Scientist: The target is a DUF2750 domain-containing protein from Sphingobacteriaceae: MLFKKLFSKREYARIDYTTLHNYRNKEKYFVRLKPWDWLSEKEIYVASVLNDKPTMITMHFWSQEIYLNANGEITVTELFSIAEKQYLDCRMDVPKDLDLVLIDSLERLENELKIIEFMDEKTELPFELQTPMSKQIKD

The starting nanobody, numbered sequentially along its chain, is: EVQLVESGGGVVQPGGSLRLSCVASRIDFGSSLFAWYRQTPGNQRDWLATITRKGQTKYADSVKGRFTVSRDNAKNTVYLQMNSLRPEDTALYYCRDPLYGYWGQGTLVTVSS

Predicted complex (target, then binder):
């Protein structure tokens, strides 16, 4: 990655990623399970069903960013590289607890909300899950 | 809006113990993570500990083994148990929601004879 060439490997190694290192899904890909759309310029919602009722799920910044990257093309480890780049591009320090925050968010999306799934291999999403719902309708 | 209120600060002797509380209001507490930071004059806020929704924890090396973060979801409260306190632990202690970036107003801990 071109951005990483401007920062030494030593800067990234200062963060203790023990939680990521020990995470069972660290080398797994992850995919969206439900349709989604933009609610605003910066917020998405996920169209799901909870307790047999249609439900619009909105979520925290990192949960939303995970969902947007849940395209079956990147691993959890690669998600961390994306997150680090986002902080550095904004000239912000990478949080020391990033691994706890991202892994907790991943687990909530999978286990509690049931809107993502982990996969052993790269997985192509169907069109209905790749594209925001409002962009799927052709006038 | 989310509001975080720290309490439990005070004056304590070296080697002593103190328990800080952070009461969160609004949003579903059980769906949030919480972190503790501290700040000394003229310095940036230092991360100390984080606790996840499920109670998983992480600590900065400077406090590992002396500080324990915990949560009580029934009381919407996060705790920081501080043991074996040292004069260098003197600081303003903050609670934070790392997902939304909200900060509390802080509680002062002074470790001195």
């Amino acid at each position: 990655m071109l951005f990483k060439k401007l920062f030494s490997k030593r800067e990234y190694a200062r963060i203790d990623y023990t939680t990521l290192h020990n995470y069972r899904n660290k080398e797994k890909y992850f995919v969206r399970l439900k349709p989604w759309d933009w609610l605003s310029e910066k917020e998405i919602y996920v169209a799901s069903v909870l307790n047999d009722k249609p439900t619009m799920i909105t979520m925290h910044f990192w949960s939303q960013e995970i969902y947007l990257n849940a395209n079956g093309e990147i691993t959890v480890t690669e998600l961390f590289s994306i997150a680090e780049k986002q902080y550095l591009d904004c000239r912000m320090d990478v949080p020391k607890d990033l691994d706890l925050v991202l892994i907790d968010s991943l687990e909530r999306l999978e286990n509690e909300l049931k809107i993502i799934e982990f996969m052993d291999e790269k997985t192509e999403l169907p069109f209905e899950l790749q594209t925001p719902m409002s962009k799927q309708i052709k006038d | 809006e989310v509001q975080l209120v720290e309490s439990g600060g005070g004056v304590v002797q070296p080697g002593g113990s103190l328990r800080l509380s952070c009461v969160a209001s609004r949003i579903d507490f059980g769906s949030s993570l919480f972190a503790w930071y501290r700040q000394t004059p003229g310095n940036q806020r230092d991360w100390l500990a984080t606790i996840t929704r499920k109670g998983q924890t992480k600590y900065a090396d400077s406090v590992k083994g002396r500080f324990t973060v915990s949560r009580d979801n029934a009381k919407n409260t996060v705790y920081l148990q501080m043991n074996s306190l040292r004069p260098e632990d003197t600081a303003l202690y903050y609670c934070r929601d790392p997902l939304y970036g909200y900060w509390g107003q802080g509680t002062l801990v002074t470790v001195s004879s």

Colleague: Every structure and binding outcome here is a computed prediction, not a measurement.

Scientist: The first mutant has I27Y in the binder's CDR1 and L99N in CDR3. I27 has no lasting target contact, while L99 rests against target H60. Is predicted binding better, or not?

Colleague: Better, yes, so this becomes the working design. N99 hydrogen-bonds to target S105 and the backbone of F61, W62 and S63, suggesting that patch suits a polar residue. Y27 makes no stable contact, but neighbouring D28 gains a salt bridge to target R108, so either change could matter.

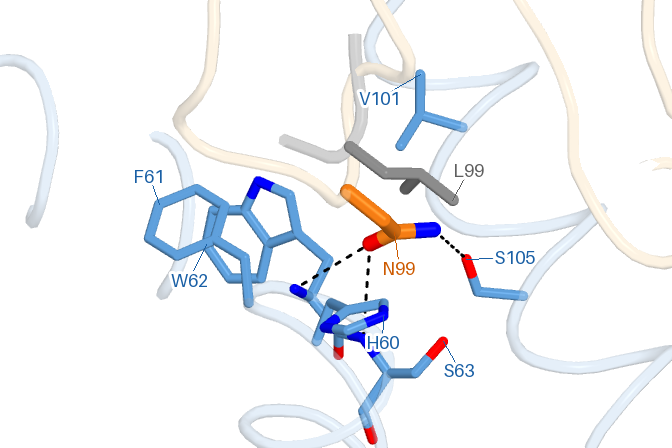
L99N beside target H60, F61, W62, S63 and S105, with the old side chain gray, the new one orange and target residues blue. These views use one predicted model apiece and draw its polar contacts as dashes; some don't hold up in repeat predictions, and the text doesn't count them.

Scientist: Take L33I, T52E and Y100F. L33 touches target V101, T52 meets target L100 and D104, and Y100 hydrogen-bonds to target H60. Should this bind worse than the working design?

Colleague: Yes, far worse, with no reliable docking predicted. Glutamate near target D104 may be repelled, though the three changes can't be separated.

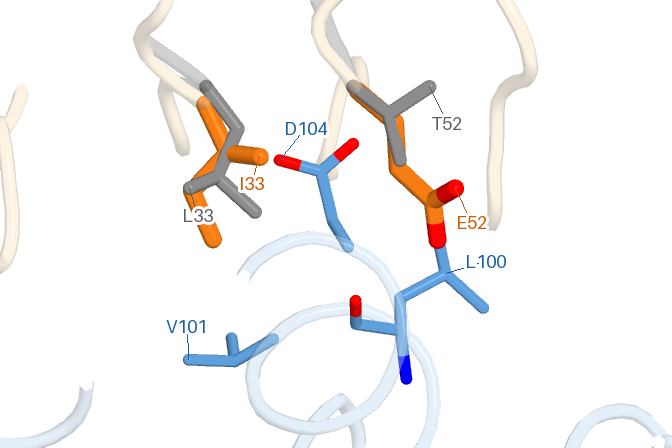
L33I and T52E, overlaid on the earlier pose, with target L100, V101 and D104.

Scientist: Could N99D, replacing the asparagine bonded to the target's backbone and S105, give a tighter hold?

Colleague: No, the predicted hold stays similar, and N99 remains. Aspartate keeps bonds to the backbone of target F61 and W62 and loses those to S63 and S105. New packing against target H60 and W62 may compensate.

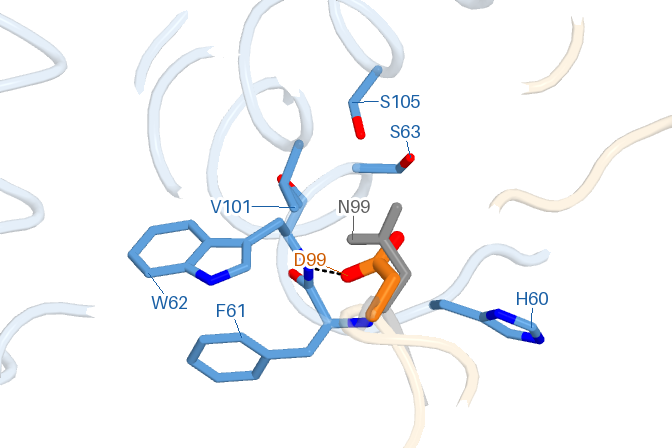
N99D with target H60, F61, W62, S63 and S105.

Scientist: In CDR2, K58 forms a salt bridge with target D99, touches L100 and bonds to the backbone of D16 and K96. Is binding better with K58F plus N99I, at the target's F61 patch?

Colleague: No, it's predicted to be far worse, without a dependable pose. Neither hydrophobic side chain can make the old polar bonds, which probably explains it.

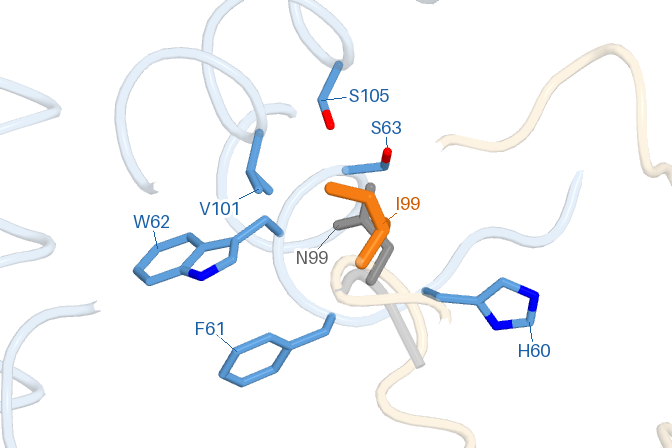
N99I, overlaid on the earlier pose, with target F61, W62, S63 and S105.

Scientist: Binder K54 only grazes target E112. Should K54R bind worse than the working design?

Colleague: Yes, it's expected to be worse. Arginine forms a salt bridge with E112, so the contacts don't explain the loss.

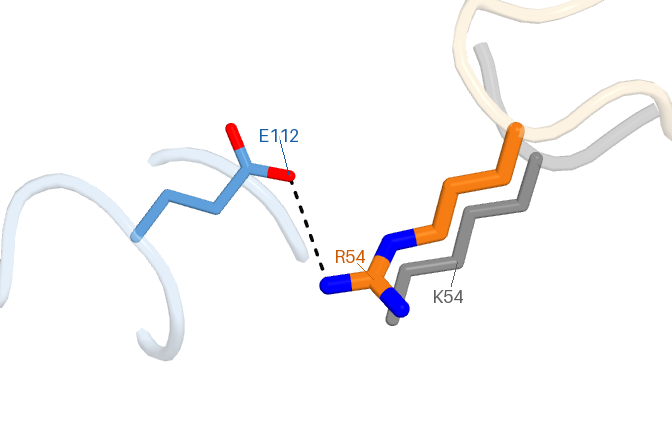
K54R with target E112.

Scientist: T50 bonds to target D97 and touches L100, K58 pairs with target D99, and P98 leans on target V101. Could T50S, K58D and P98T tighten the hold?

Colleague: No, the computed hold is much looser, and the binder's placement is uncertain. A negative charge facing target D99 is a plausible cause, although the other changes may contribute.

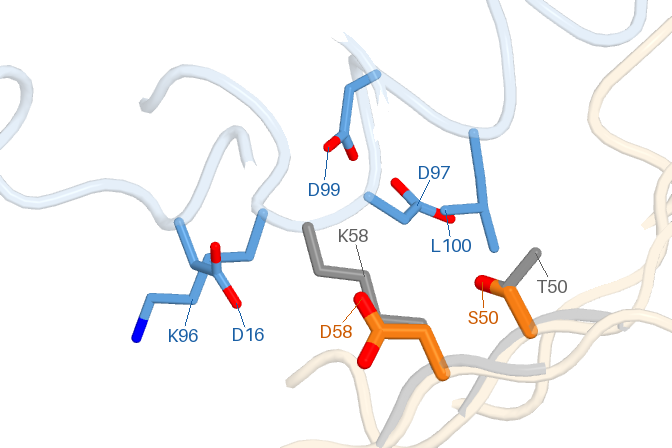
K58D and T50S, overlaid on the earlier pose, with target D16, K96, D97, D99 and L100.

Scientist: Now K58F comes with N99T, again replacing the residues bonded around target D99 and F61. Is binding better, or not?

Colleague: Not better. It's modelled as far worse, with no trustworthy pose. Keeping binder position 99 polar doesn't rescue it, which casts suspicion on losing the lysine, though threonine may also fit poorly.

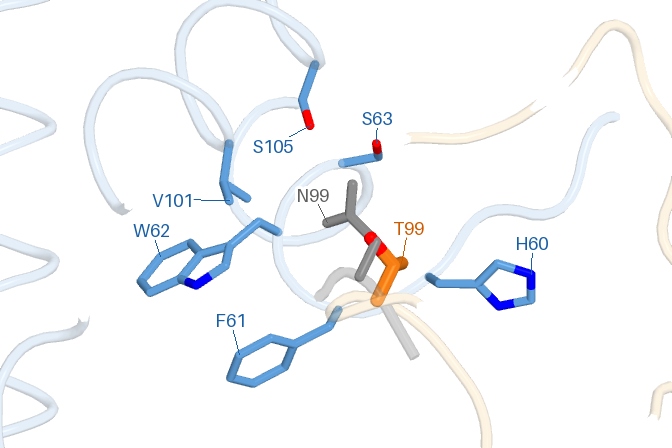
N99T, overlaid on the earlier pose, with target F61, W62, S63 and S105.

Scientist: In CDR2, R53 forms salt bridges with target D104 and E112 and touches R108, while Q56 bonds to target T19. Should R53T with Q56R bind worse?

Colleague: No, it should be about the same, and it isn't kept. T53 hydrogen-bonds to target D104, and R56 touches target T19 and pairs with E107. These may offset the salt bridges lost from binder R53 and D28.

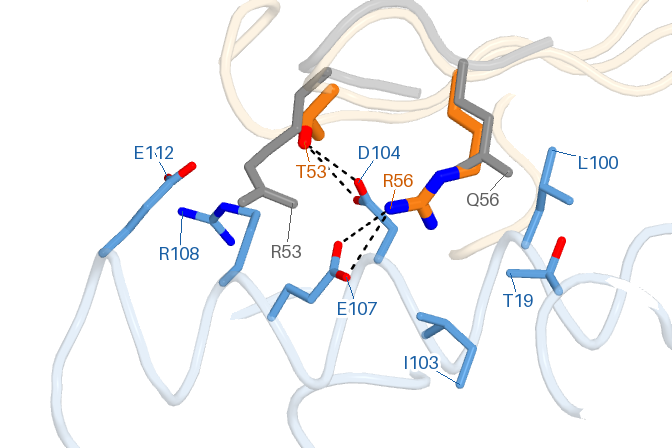
R53T and Q56R with target T19, D104, E107, R108 and E112.

Scientist: D28 pairs with target R108, and Q56 has its bond to target T19. Could D28E and Q56Y give a tighter hold?

Colleague: No, a far looser one is predicted. E28 only brushes R108, and Y56 finds no lasting partner. Both longer or bulkier side chains seem to fit their polar contacts badly.

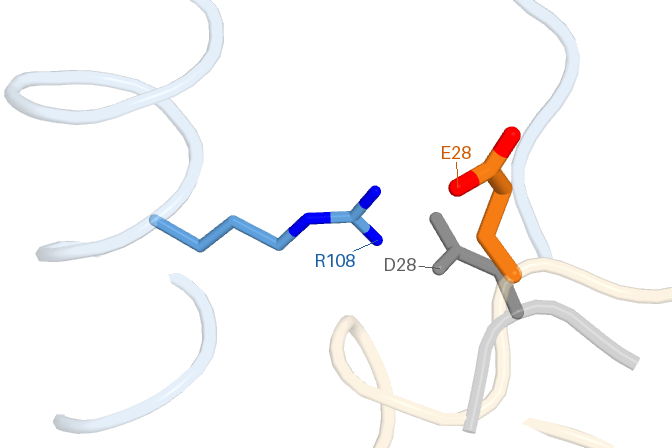
D28E with target R108.

Scientist: Consider S32T, R53T and P98R. S32 has no stable contact, R53 pairs with target D104 and E112, and P98 touches target V101. Is predicted binding better?

Colleague: Better, yes, and all three enter the working design. R98 still touches V101 and adds a salt bridge to target D97. T53 bonds to D104, and T32 has no steady partner. The added bridge is a tempting explanation, but P98R never appears alone. Binder D28 also loses its bridge, so that seems dispensable.

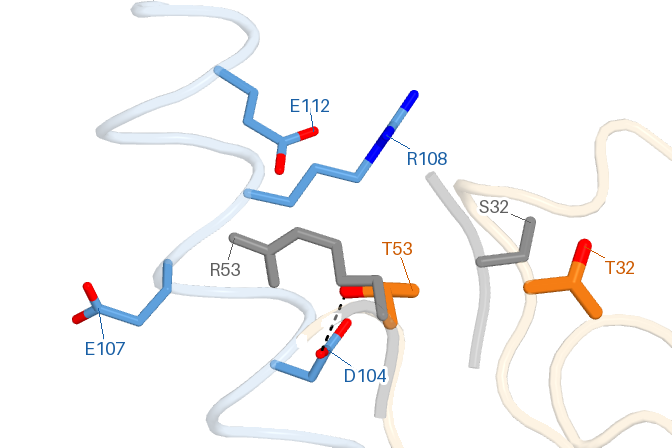
R53T and S32T with target D104, E107, R108 and E112.

Scientist: L33 now rests on target V101 and D104, and Y100 on target H60. Should L33Y with Y100R bind worse?

Colleague: Yes, far worse in the prediction. Yet Y33 adds hydrogen bonds to target D104 and S105, and R100 bonds to H60. Binder T53 and Q56 lose their own hydrogen bonds, so the new side chains may disturb CDR2's fit.

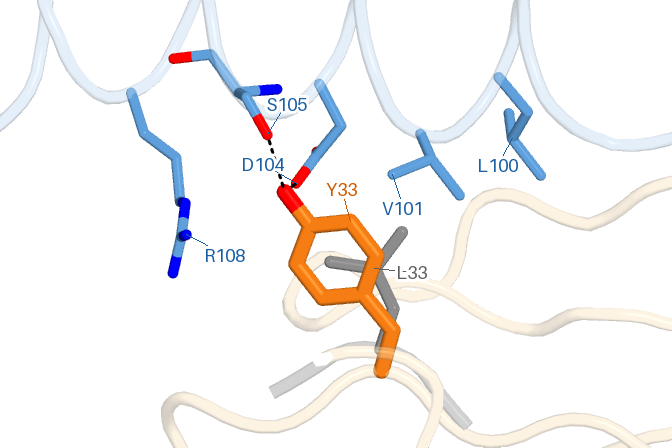
L33Y with target V101, D104 and S105.

Scientist: Could K58R alone tighten the hold, where lysine meets target D99, L100 and the backbone of D16 and K96?

Colleague: No, the modelled hold is looser. Arginine keeps those contacts and adds a salt bridge to target D16 and a bond to T19, so the contacts don't account for it. Positive charge alone seems insufficient here.

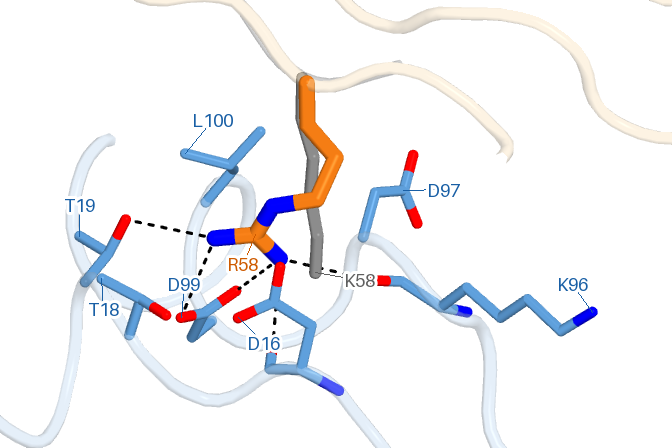
K58R with target D16, T19, K96, D99 and L100.

Scientist: In this working design, K54 pairs with target E112 and Q56 bonds to target T19. Is binding better after K54N and Q56T?

Colleague: Not better. It's predicted to be essentially unchanged, so neither is kept. N54 just skims target D104, and T56 target L100, suggesting the old contacts contribute little.

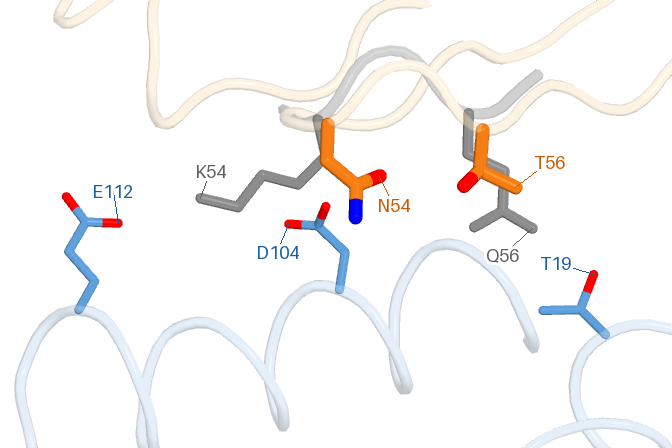
Q56T and K54N with target T19, D104 and E112.

Scientist: What about L33H, T53N and K54F? L33 touches target V101 and D104, T53 bonds to that aspartate, and K54 pairs with target E112. Should this bind worse?

Colleague: Yes, it should be far worse, and no clear binding arrangement emerges. Histidine may suit V101 less than leucine does, and asparagine may miss threonine's bonds, but no change is isolated.

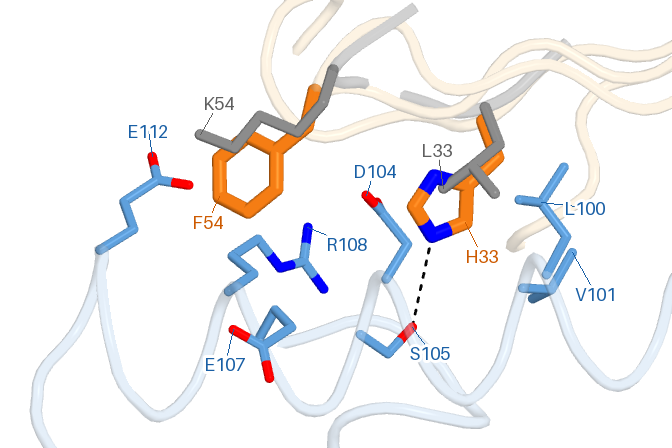
L33H and K54F, overlaid on the earlier pose, with target V101, D104 and E112.

Scientist: L33 and R98 both touch target V101, R98 pairs with target D97, and K58 with target D99. Could L33I, K58T and R98T give a tighter hold?

Colleague: No, a much looser one is expected, with no reliable pose. Removing two positive charges from opposite this acidic stretch probably hurts.

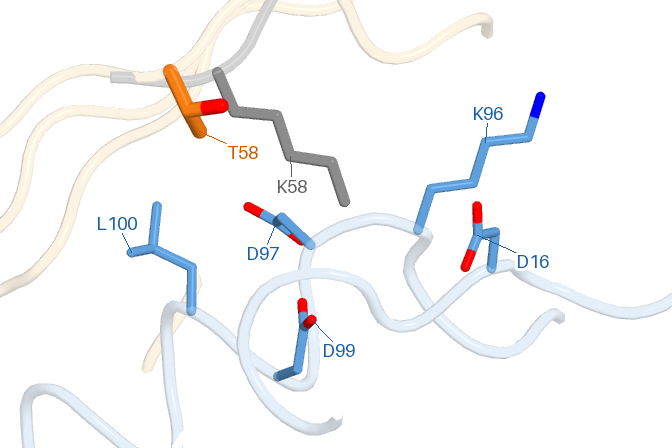
K58T, overlaid on the earlier pose, with target D16, K96, D97 and D99.

Scientist: L33I, K58Y and R98S replace those same partners of target V101, D99 and D97. Is binding better, or not?

Colleague: Not better. It's computed to be far worse, again without a convincing pose. Hydroxyl groups presumably can't replace the salt bridges, although L33I could share the blame.

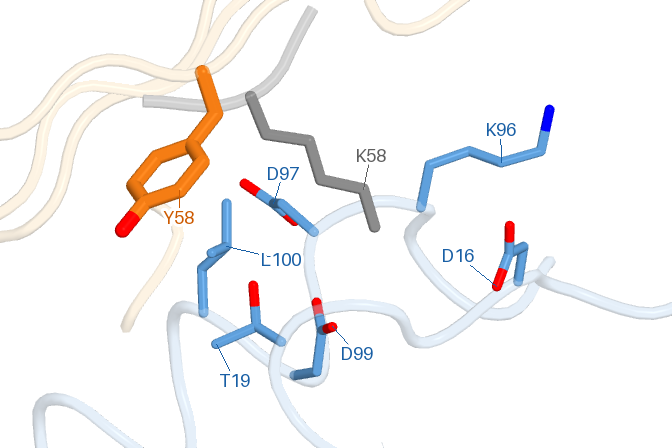
K58Y, overlaid on the earlier pose, with target D16, K96, D97 and D99.

Scientist: In CDR2, T52 sits against target L100. Should T52S bind worse than the working design?

Colleague: No, it's predicted to bind better, and it's kept. S52 touches both target L100 and D104. Dropping a methyl group may let the loop settle more comfortably, even though Q56 loses its bond to target T19 and K58 its contact with L100.

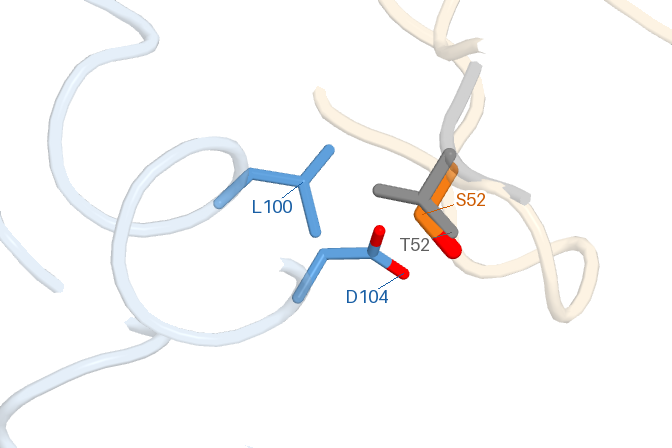
T52S with target L100 and D104.

Scientist: Which design comes out best overall?

Colleague: The one carrying I27Y, S32T, T52S, R53T, P98R and L99N. Its interface is confidently modelled, and it's predicted to bind far better than the start: EVQLVESGGGVVQPGGSLRLSCVASRYDFGSTLFAWYRQTPGNQRDWLATISTKGQTKYADSVKGRFTVSRDNAKNTVYLQMNSLRPEDTALYYCRDRNYGYWGQGTLVTVSS

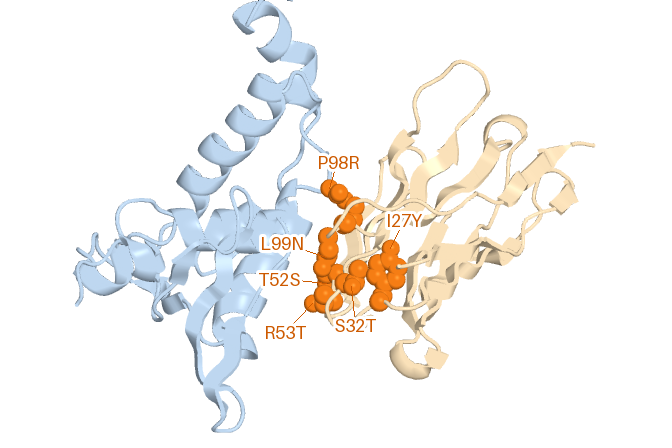
The whole final complex, with the target pale blue, the binder pale orange and side chains that differ from the start as orange spheres.

Scientist: So what does this target want from a binder?

Colleague: The predictions favor well-placed positive charges against its acidic surface, with binder K58 facing target D99 and R98 facing target D97. Binder W47 lies against target K96 and D97, and T50 bonds to D97, though neither is varied alone. Along the target helix bearing L100, V101 and D104, they favor leucine at binder position 33 and small hydroxyl side chains, S52 and T53.

Near target H60, asparagine and aspartate fare similarly at binder position 99. In the final model, N99 and Y100 simply rest on that histidine, so the earlier backbone bonds may not be essential.

The predictions argue against replacing K58, even with arginine, and against K54R. More tentatively, since these come with other changes, they disfavor acids at binder positions 52 and 58 and rings at 33. Avoid choosing a larger side chain just for its extra contacts, because several mutants here gain bonds while predicted binding worsens.